# Fitting an antibody to a helix and loop of a clostridial DUF1659 protein

A hydrophobic helix face beside a polar loop poses two chemical problems at once. A binder has to cover the nonpolar side chains closely, while giving hydrogen-bond partners to the polar groups from which it displaces water. Here the target was a DUF1659 domain-containing protein from Clostridium, and the binder was an antibody Fv. All structures and outcomes were computed, and no affinity was measured.

Target sequence: MPAETSLVSKSLILEIENGTKSSGEILYRKKTFSGLNPNATPEDLLVVAKAIKAVLADNTGRFLESDLSELIEV

Starting heavy and light variable domains: VH: QVQLVQSGAEVKKPGSSVKVSCKASGGIFSRYDFSWVRQAPGQGLEWMGGINLYNGKTNYAQKFQGRVTITADESTSTAYMELSSLRSEDTAVYYCARPVTFTGYLAFWGQGTLVTVSS VL: DIVMTQSPDSLAVSLGERATINCKSSQSLLNSQFGLNQLAWYQQKPGQPPKLLIYWAFVRASGVPDRFSGSGSGTDFTLTISSLQAEDVAVYYCQQYHSSPYTFGQGTKVEIK

Computed backbone of the complex, before any changes:
Amino acid sequence: MPAETSLVSKSLILEIENGTKSSGEILYRKKTFSGLNPNATPEDLLVVAKAIKAVLADNTGRFLESDLSELIEV
Amino acid sequence: QVQLVQSGAEVKKPGSSVKVSCKASGGIFSRYDFSWVRQAPGQGLEWMGGINLYNGKTNYAQKFQGRVTITADESTSTAYMELSSLRSEDTAVYYCARPVTFTGYLAFWGQGTLVTVSS
Amino acid sequence: DIVMTQSPDSLAVSLGERATINCKSSQSLLNSQFGLNQLAWYQQKPGQPPKLLIYWAFVRASGVPDRFSGSGSGTDFTLTISSLQAEDVAVYYCQQYHSSPYTFGQGTKVEIK
Repeated sequence: MPAETSLVSKSLILEIENGTKSSGEILYRKKTFSGLNPNATPEDLLVVAKAIKAVLADNTGRFLESDLSELIEV
Repeated sequence: QVQLVQSGAEVKKPGSSVKVSCKASGGIFSRYDFSWVRQAPGQGLEWMGGINLYNGKTNYAQKFQGRVTITADESTSTAYMELSSLRSEDTAVYYCARPVTFTGYLAFWGQGTLVTVSS
Repeated sequence: DIVMTQSPDSLAVSLGERATINCKSSQSLLNSQFGLNQLAWYQQKPGQPPKLLIYWAFVRASGVPDRFSGSGSGTDFTLTISSLQAEDVAVYYCQQYHSSPYTFGQGTKVEIK
């Protein structure tokens, strides 16, 4: 049975520093920017992520992309 | 790198229509949005409208609503702008441009197409 | 429609000196989701299409020299050329992309004094 995916939504996620464990490991919380154009490229997302980082008070960790896709029988 | 190549200059009579093409090349451009901006001789830039290629939704400046139609052919990576009921004040260079996909700033521009409307 | 007003309309600056262009919007350009201002700057040389310089009010586009910088927030924005070069002679436009139609300023012509 052939199947394909169809991208439904795209989100940008920034990891924001949120304290440390007693071990010294940095804890992160996630800030999600949802409802982005599904056609947004990784380059577009990275540019926006870096711009947001530049105006944040807290240090950031990784920049992540979250995609939601519909499974479709074709 | 993304490149936008527009159709050639046109001379039109008042009351007619013009359809300008914009062919994109370079990578996955067929998924990019398109915007159209015009510039009358010696004047500034005027945003006309655009099309979201993900869902086909168009958005037009009110000034052009009812006269402009923006379309795209994903198979050829080409966008079109058709302006009807032409008047002499529609004489301008018409640019296609690529906005970043969830914003409106225009990262890539075509070379421009001069449309002259005269009797 | 958001009205974009640039000042001055024209500017003559000595080679190597600072050029400053202001842009005011009739409404705030702050995008509440990102916390970023939806303002871009373009350079246009005679006979050429516009070229993107700055977006999100302060982010330099790829290949744009460090002498170009953007600043400001809300309704008041500035493009600065820290040391004007001969190749910087052009007309500069601001543009808002906060709400449709995505209007431009009237342009500022920059010349060598």

Residues are numbered sequentially along each chain. At the start, the light chain covered the target helix from V47 to V55, while the heavy chain met the loop from L36 to A40 and the helix near D44. Each design was made from, and compared with, the best one so far, called the parent.

## Light-chain F34L

Light-chain F34, in CDR-L1, lay against target F33, L36, V48 and I52. Incorporating F34L was predicted to reduce affinity. The variant could not be placed reliably on the target. Leucine is hydrophobic too, so the loss suggested that this patch needed the broad, flat ring.

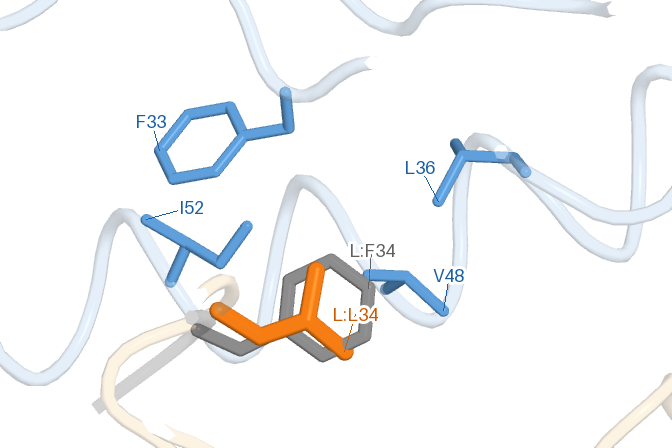
Light-chain F34L beside target F33, L36, V48 and I52, with the old side chain gray, the new one orange and target residues blue. Each close-up shows one of several predicted models, with close polar atoms joined by dashes; the description keeps to bonds found in a majority of the models.

## Heavy-chain Y54R and T101S, light-chain G35L

Heavy-chain Y54 rested on target P38 and N39. Heavy-chain T101 touched N39 and hydrogen-bonded to N37 through its backbone, while light-chain G35 grazed V55. For predicted binding, the three mutations together were harmful.

R54 kept P38 and bonded to the backbone of target L7, but S101 and L35 made only glancing contacts. The binder shifted, separating heavy-chain F102 from A40 and L45, and light-chain W56 from V48. The new hydrogen bond apparently did not repay the lost packing.

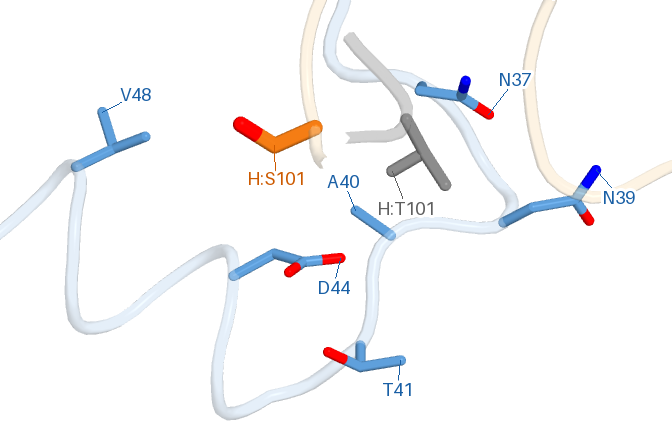
Heavy-chain T101S near target N37, N39, D44 and V48.

## Light-chain F34Y, Y55K and F58Y

Light-chain F34 covered the patch around target V48, framework residue Y55 touched V47, and F58 lay over A51, A54 and V55. The binder bearing all three mutations greatly underperformed the parent in the prediction. No dependable pose emerged. Two hydroxyls and a charge had been brought to a nonpolar surface, where shedding their water was probably costly.

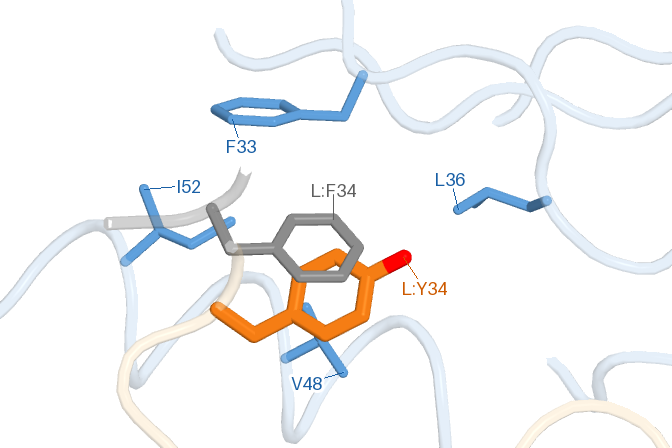
Light-chain F34Y with target F33, L36, V48 and I52.

## Heavy-chain Y32N, light-chain F34I and G35L

Heavy-chain Y32 had no consistent target contact, light-chain F34 sat in its hydrophobic patch, and neighboring G35 skimmed target V55. This variant was expected to lose much of its affinity, and its placement was uncertain. Removing the F34 ring was again a plausible cause, although replacing glycine could also have strained the loop.

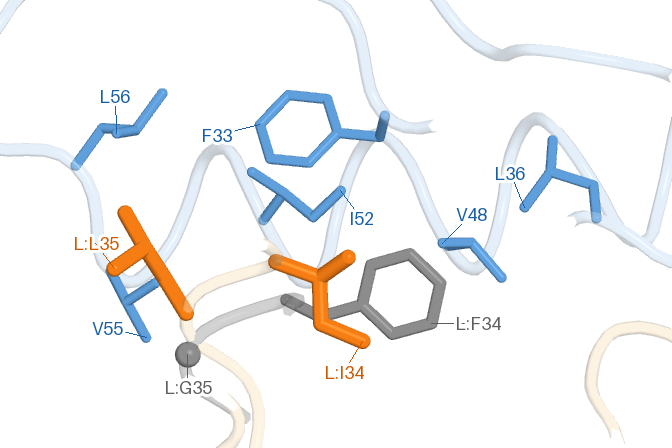
Light-chain F34I and G35L near target F33, L36, V48, I52, V55 and L56.

## Heavy-chain N52G and F102Y, light-chain L36Y

Heavy-chain N52 brushed target N37. Heavy-chain F102, in CDR-H3, nestled among L36, N37, A40, D44, L45 and V48, and light-chain L36 met A51, I52 and V55. The combination appeared severely detrimental to predicted binding. No trustworthy complex was obtained. Either tyrosine might have crowded a largely nonpolar contact, but their effects could not be separated from that of N52G.

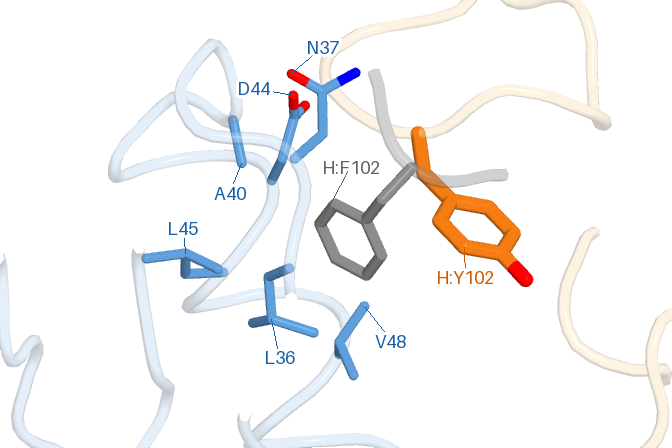
Heavy-chain F102Y, laid onto the parent's pose, among target L36, N37, A40, D44, L45 and V48.

## Light-chain F58W

Light-chain F58, in CDR-L2, covered target A51, A54 and V55. The thing to know about F58W was that it weakened the modelled interaction. Its binding geometry was unresolved. Alanines let a ring lie close to a helix, and the larger indole may not have fitted the same space.

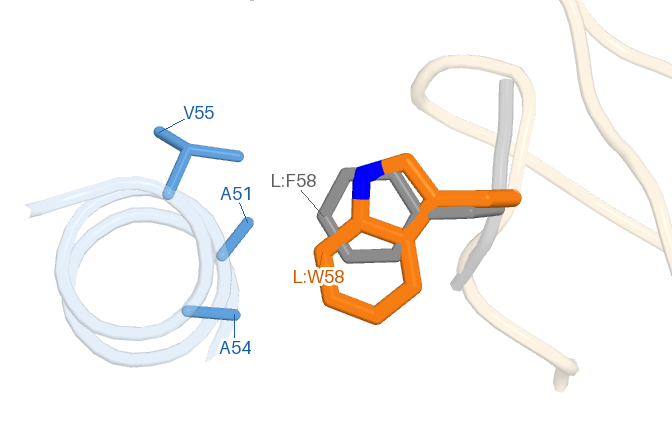
Light-chain F58W beside target A51, A54 and V55.

## Heavy-chain N52Y and T101L, light-chain F34I

Heavy-chain N52 and T101 both bordered target N37, with T101 also touching N39, and light-chain F34 covered the hydrophobic patch. Incorporating these mutations was predicted to reduce affinity sharply. The model settled on no clear arrangement. Extra bulk beside the target loop may have compounded the loss of the F34 ring.

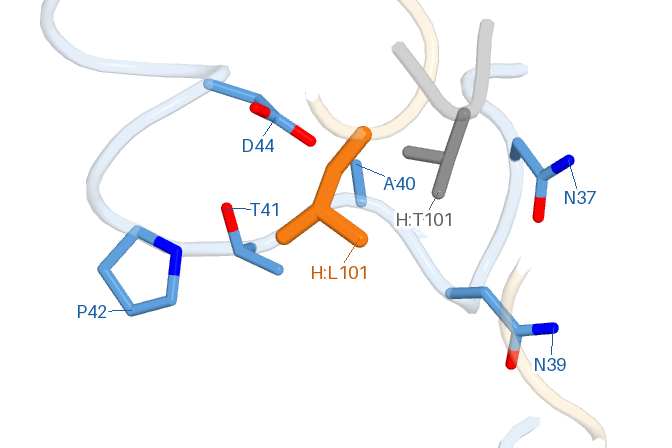
Heavy-chain T101L, laid onto the parent's pose, near target N37, N39, A40 and D44.

## Heavy-chain R31N, T101P and F102L

Heavy-chain R31 made no lasting target contact, T101 lay along N37 and N39, and F102 occupied the pocket between loop and helix. For computed binding, this set was beneficial, and it became the parent.

N31 reached target T41, and P101 lay against N37 and N39. L102 kept the pocket contacts with L36, A40, D44, L45 and V48, giving up N37. Proline may have stiffened CDR-H3 in a useful shape, and leucine may have seated more easily, but no mutation could be credited alone.

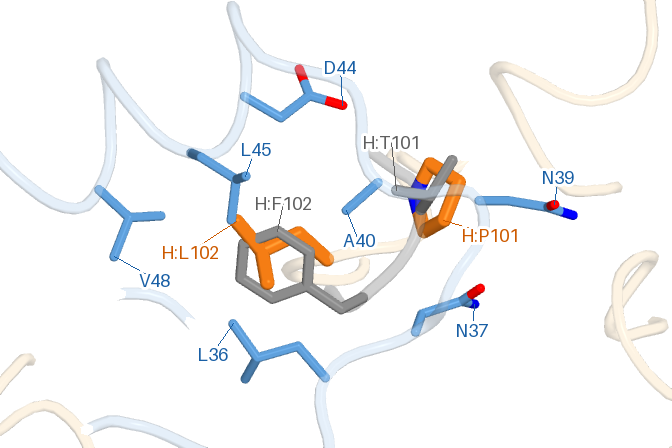
Heavy-chain F102L and T101P with target L36, N37, N39, A40, D44, L45 and V48.

## Heavy-chain N52D

Heavy-chain N52, in CDR-H2, made only marginal contact with target N37. The binder bearing N52D was predicted to fall far short of the parent. D52 had no steady partner on the target, and light-chain W56 lost V48. Aspartate has nearly the shape of asparagine, which pointed to the charge or the missing amide donor, though so faint a contact hardly explained so large a loss.

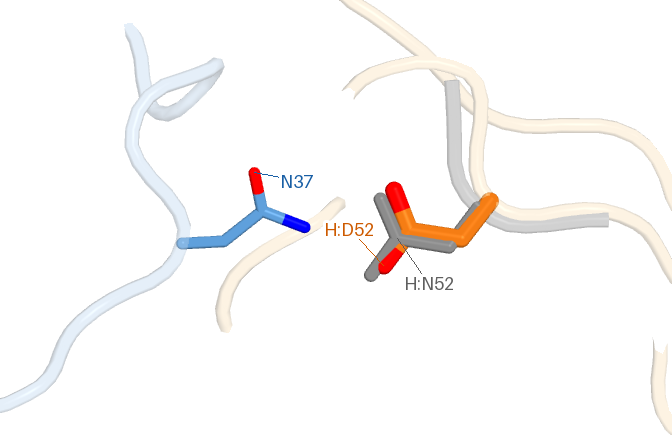
Heavy-chain N52D near target N37.

## Heavy-chain S30T and Y105M, light-chain Y55V

In this parent, the backbone of heavy-chain S30 hydrogen-bonded to target N39. Heavy-chain Y105 grazed V47, which light-chain Y55 contacted more fully. The variant was expected to lose affinity heavily, and it lacked a credible pose. Removing both rings near V47 could have uncovered that side of the helix, although S30T might also have contributed.

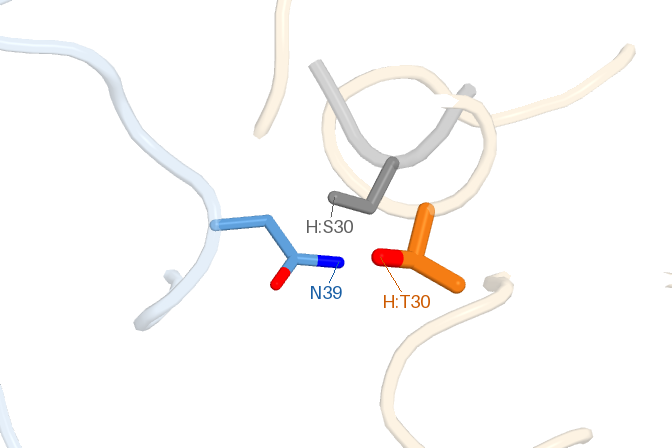
Heavy-chain S30T, laid onto the parent's pose, beside target N39.

## Heavy-chain N52D, P101L and L102F

Heavy-chain N52 and P101 flanked target N37, and L102 filled the pocket by L45 and V48. Together the mutations appeared highly detrimental in the model, which gave no reliable complex. N52D had been very costly alone, so the result said little about losing proline or restoring phenylalanine.

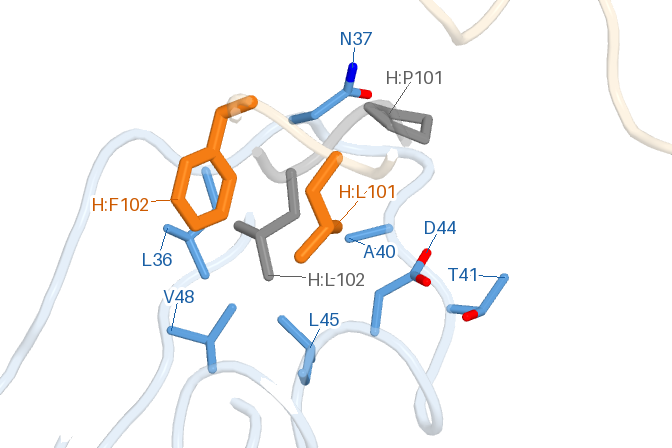
Heavy-chain L102F and P101L near target L36, N37, A40, D44, L45 and V48.

## Heavy-chain Y54L, V100F and L102W

Heavy-chain Y54 touched target P38 and N39, and in this parent also bonded to the L7 backbone. Heavy-chain V100 lay against D44, and L102 sat in the pocket. These mutations greatly weakened the predicted interaction. The pose was indeterminate. Leucine could not supply the tyrosine's hydroxyl, and two large rings may have overfilled the space around CDR-H3.

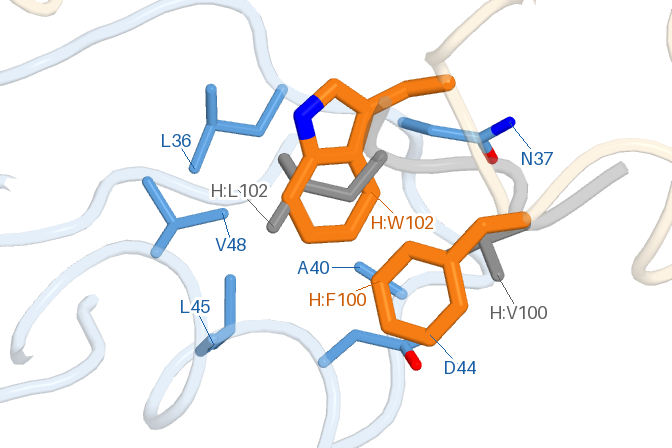
Heavy-chain L102W and V100F with target L36, N37, A40, D44, L45 and V48.

## Heavy-chain N52R

Heavy-chain N52 still lay at the fringe of target N37. Incorporating N52R was predicted to lower affinity. R52 found no stable target contact. Heavy-chain N31 moved from T41 to N39, Y54 lost its bond to L7, and V100 left D44, while light-chain W56 gained A51. With both charges disfavored, the neutral asparagine perhaps served to hold neighboring loops in place.

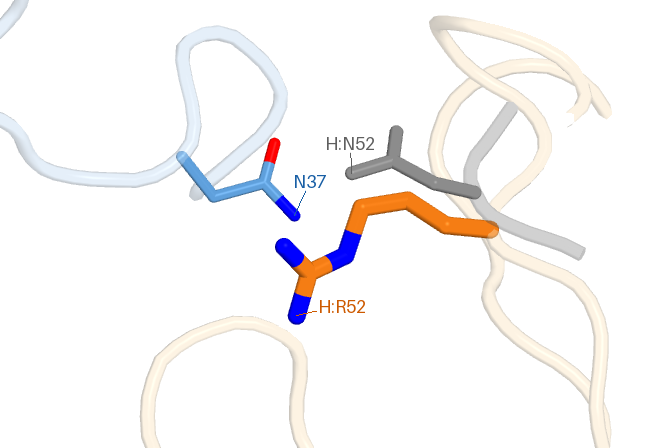
Heavy-chain N52R near target N37.

## Heavy-chain V100S

Heavy-chain V100 presented a nonpolar side chain to the acidic target residue D44. For modelled binding, V100S was beneficial, and it was carried forward into the new parent.

S100 hydrogen-bonded to D44, and heavy-chain Y105 gained a bond to the same residue. Valine had probably shielded the carboxylate from water without offering anything in return. The smaller serine supplied a donor and may have made room for the tyrosine.

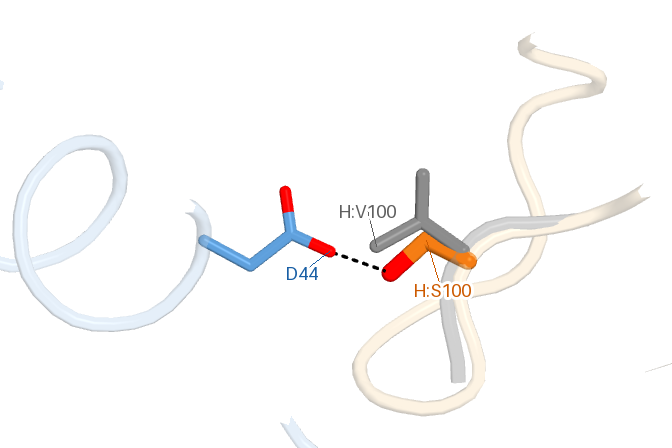
Heavy-chain V100S beside target D44.

## Light-chain Q38S

Light-chain Q38, in CDR-L1, had no regular contact with the target. The binder bearing Q38S performed about like the parent in the prediction, and the mutation was not kept. Serine also stayed clear of the target, consistent with a position outside the interface.

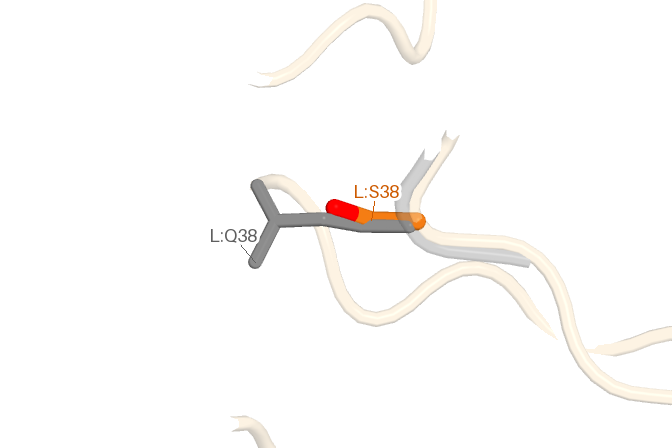
Light-chain Q38S, with no target residue close enough to be drawn.

## Heavy-chain L53G, light-chain Q38S and H98Y

Heavy-chain L53 lightly touched target N39, while light-chain Q38 and H98 had no persistent target partners. This variant was expected to suffer a large loss of affinity.

G53 still skimmed N39, and neither light-chain mutation made a steady contact. Heavy-chain D33 gained bonds to N37 and N39, and P101 reached A40, but N31 left T41 and both S100 and Y105 lost their bonds to D44. Since Q38S alone had mattered little, L53G or H98Y had probably disturbed the seating, exchanging the D44 bonds for less useful ones.

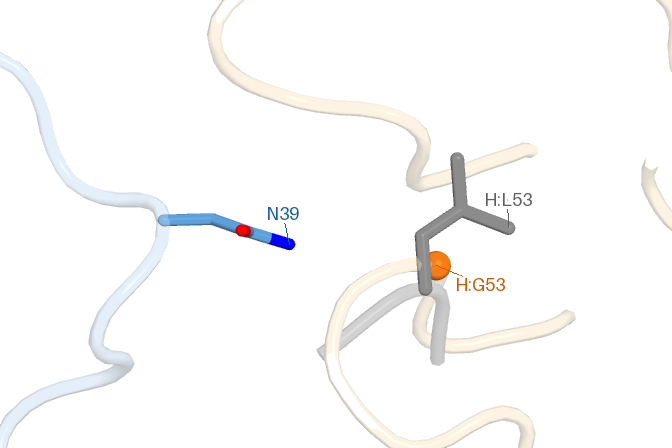
Heavy-chain L53G near target N39.

## Heavy-chain S30V, Y54N and L102Y

Heavy-chain S30 bonded through its backbone to target N39, Y54 spanned L7, P38 and N39, and L102 occupied the pocket. The combination appeared strongly detrimental to computed binding. No convincing pose was found. Asparagine was probably too short to replace Y54, and tyrosine again brought a hydroxyl toward the mostly nonpolar pocket, though neither was tested alone.

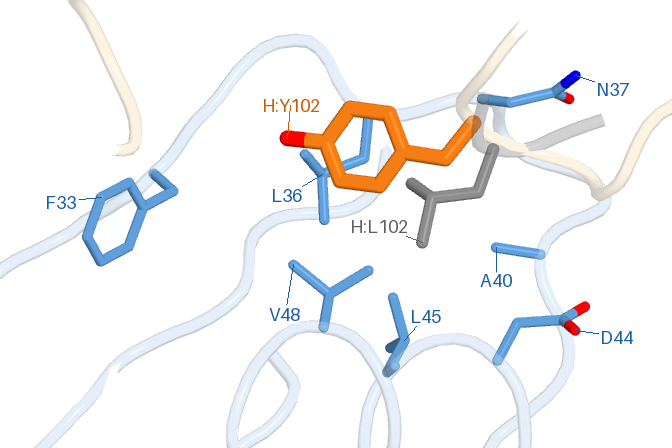
Heavy-chain L102Y among target F33, L36, N37, A40, D44, L45 and V48.

## What the target wanted from a binder

The best design carried heavy-chain R31N, V100S, T101P and F102L, with the light chain unchanged. It was predicted to bind far better than the start, although its modelled interface was only moderately certain.

Final sequences: VH: QVQLVQSGAEVKKPGSSVKVSCKASGGIFSNYDFSWVRQAPGQGLEWMGGINLYNGKTNYAQKFQGRVTITADESTSTAYMELSSLRSEDTAVYYCARPSPLTGYLAFWGQGTLVTVSS VL: DIVMTQSPDSLAVSLGERATINCKSSQSLLNSQFGLNQLAWYQQKPGQPPKLLIYWAFVRASGVPDRFSGSGSGTDFTLTISSLQAEDVAVYYCQQYHSSPYTFGQGTKVEIK

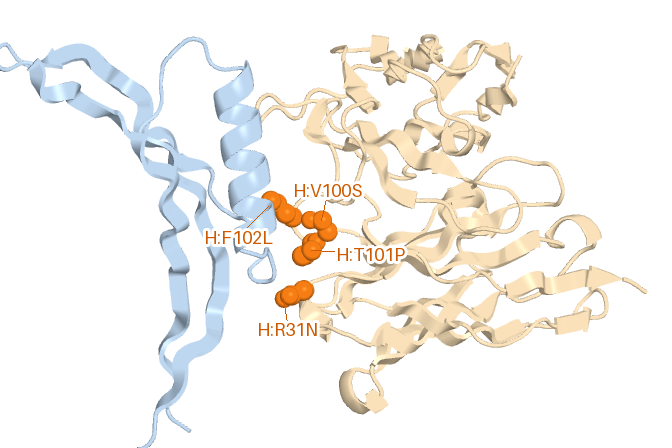
The final complex, with the target pale blue, the binder pale orange and side chains that differ from the start as orange spheres.

On the target helix, the predictions favored hydrophobic cover of the right size. Phenylalanine suited light-chain 34, against target F33, L36, V48 and I52, and light-chain 58, over A51, A54 and V55. Light-chain L36, Y55 and W56 completed this surface. Heavy-chain L102 filled the pocket by target L45 and V48, where phenylalanine had also fitted.

At the polar edge, they favored a small donor at heavy-chain 100, with S100 and Y105 both bonding to target D44. Heavy-chain P101 and S30 made backbone bonds to N37 and N39, respectively, and N31 met T41. Heavy-chain Y54 combined packing against the loop with a bond to the L7 backbone, and light-chain Q33 bonded to the backbone of target S34.

The predictions argued against leucine at light-chain 34, tryptophan at light-chain 58, and either charge in place of heavy-chain N52. Less certainly, because the mutations came in groups, they discouraged tyrosine or tryptophan at heavy-chain 102, polar groups against the nonpolar helix face, and changes that cost the hydrogen bonds to target D44.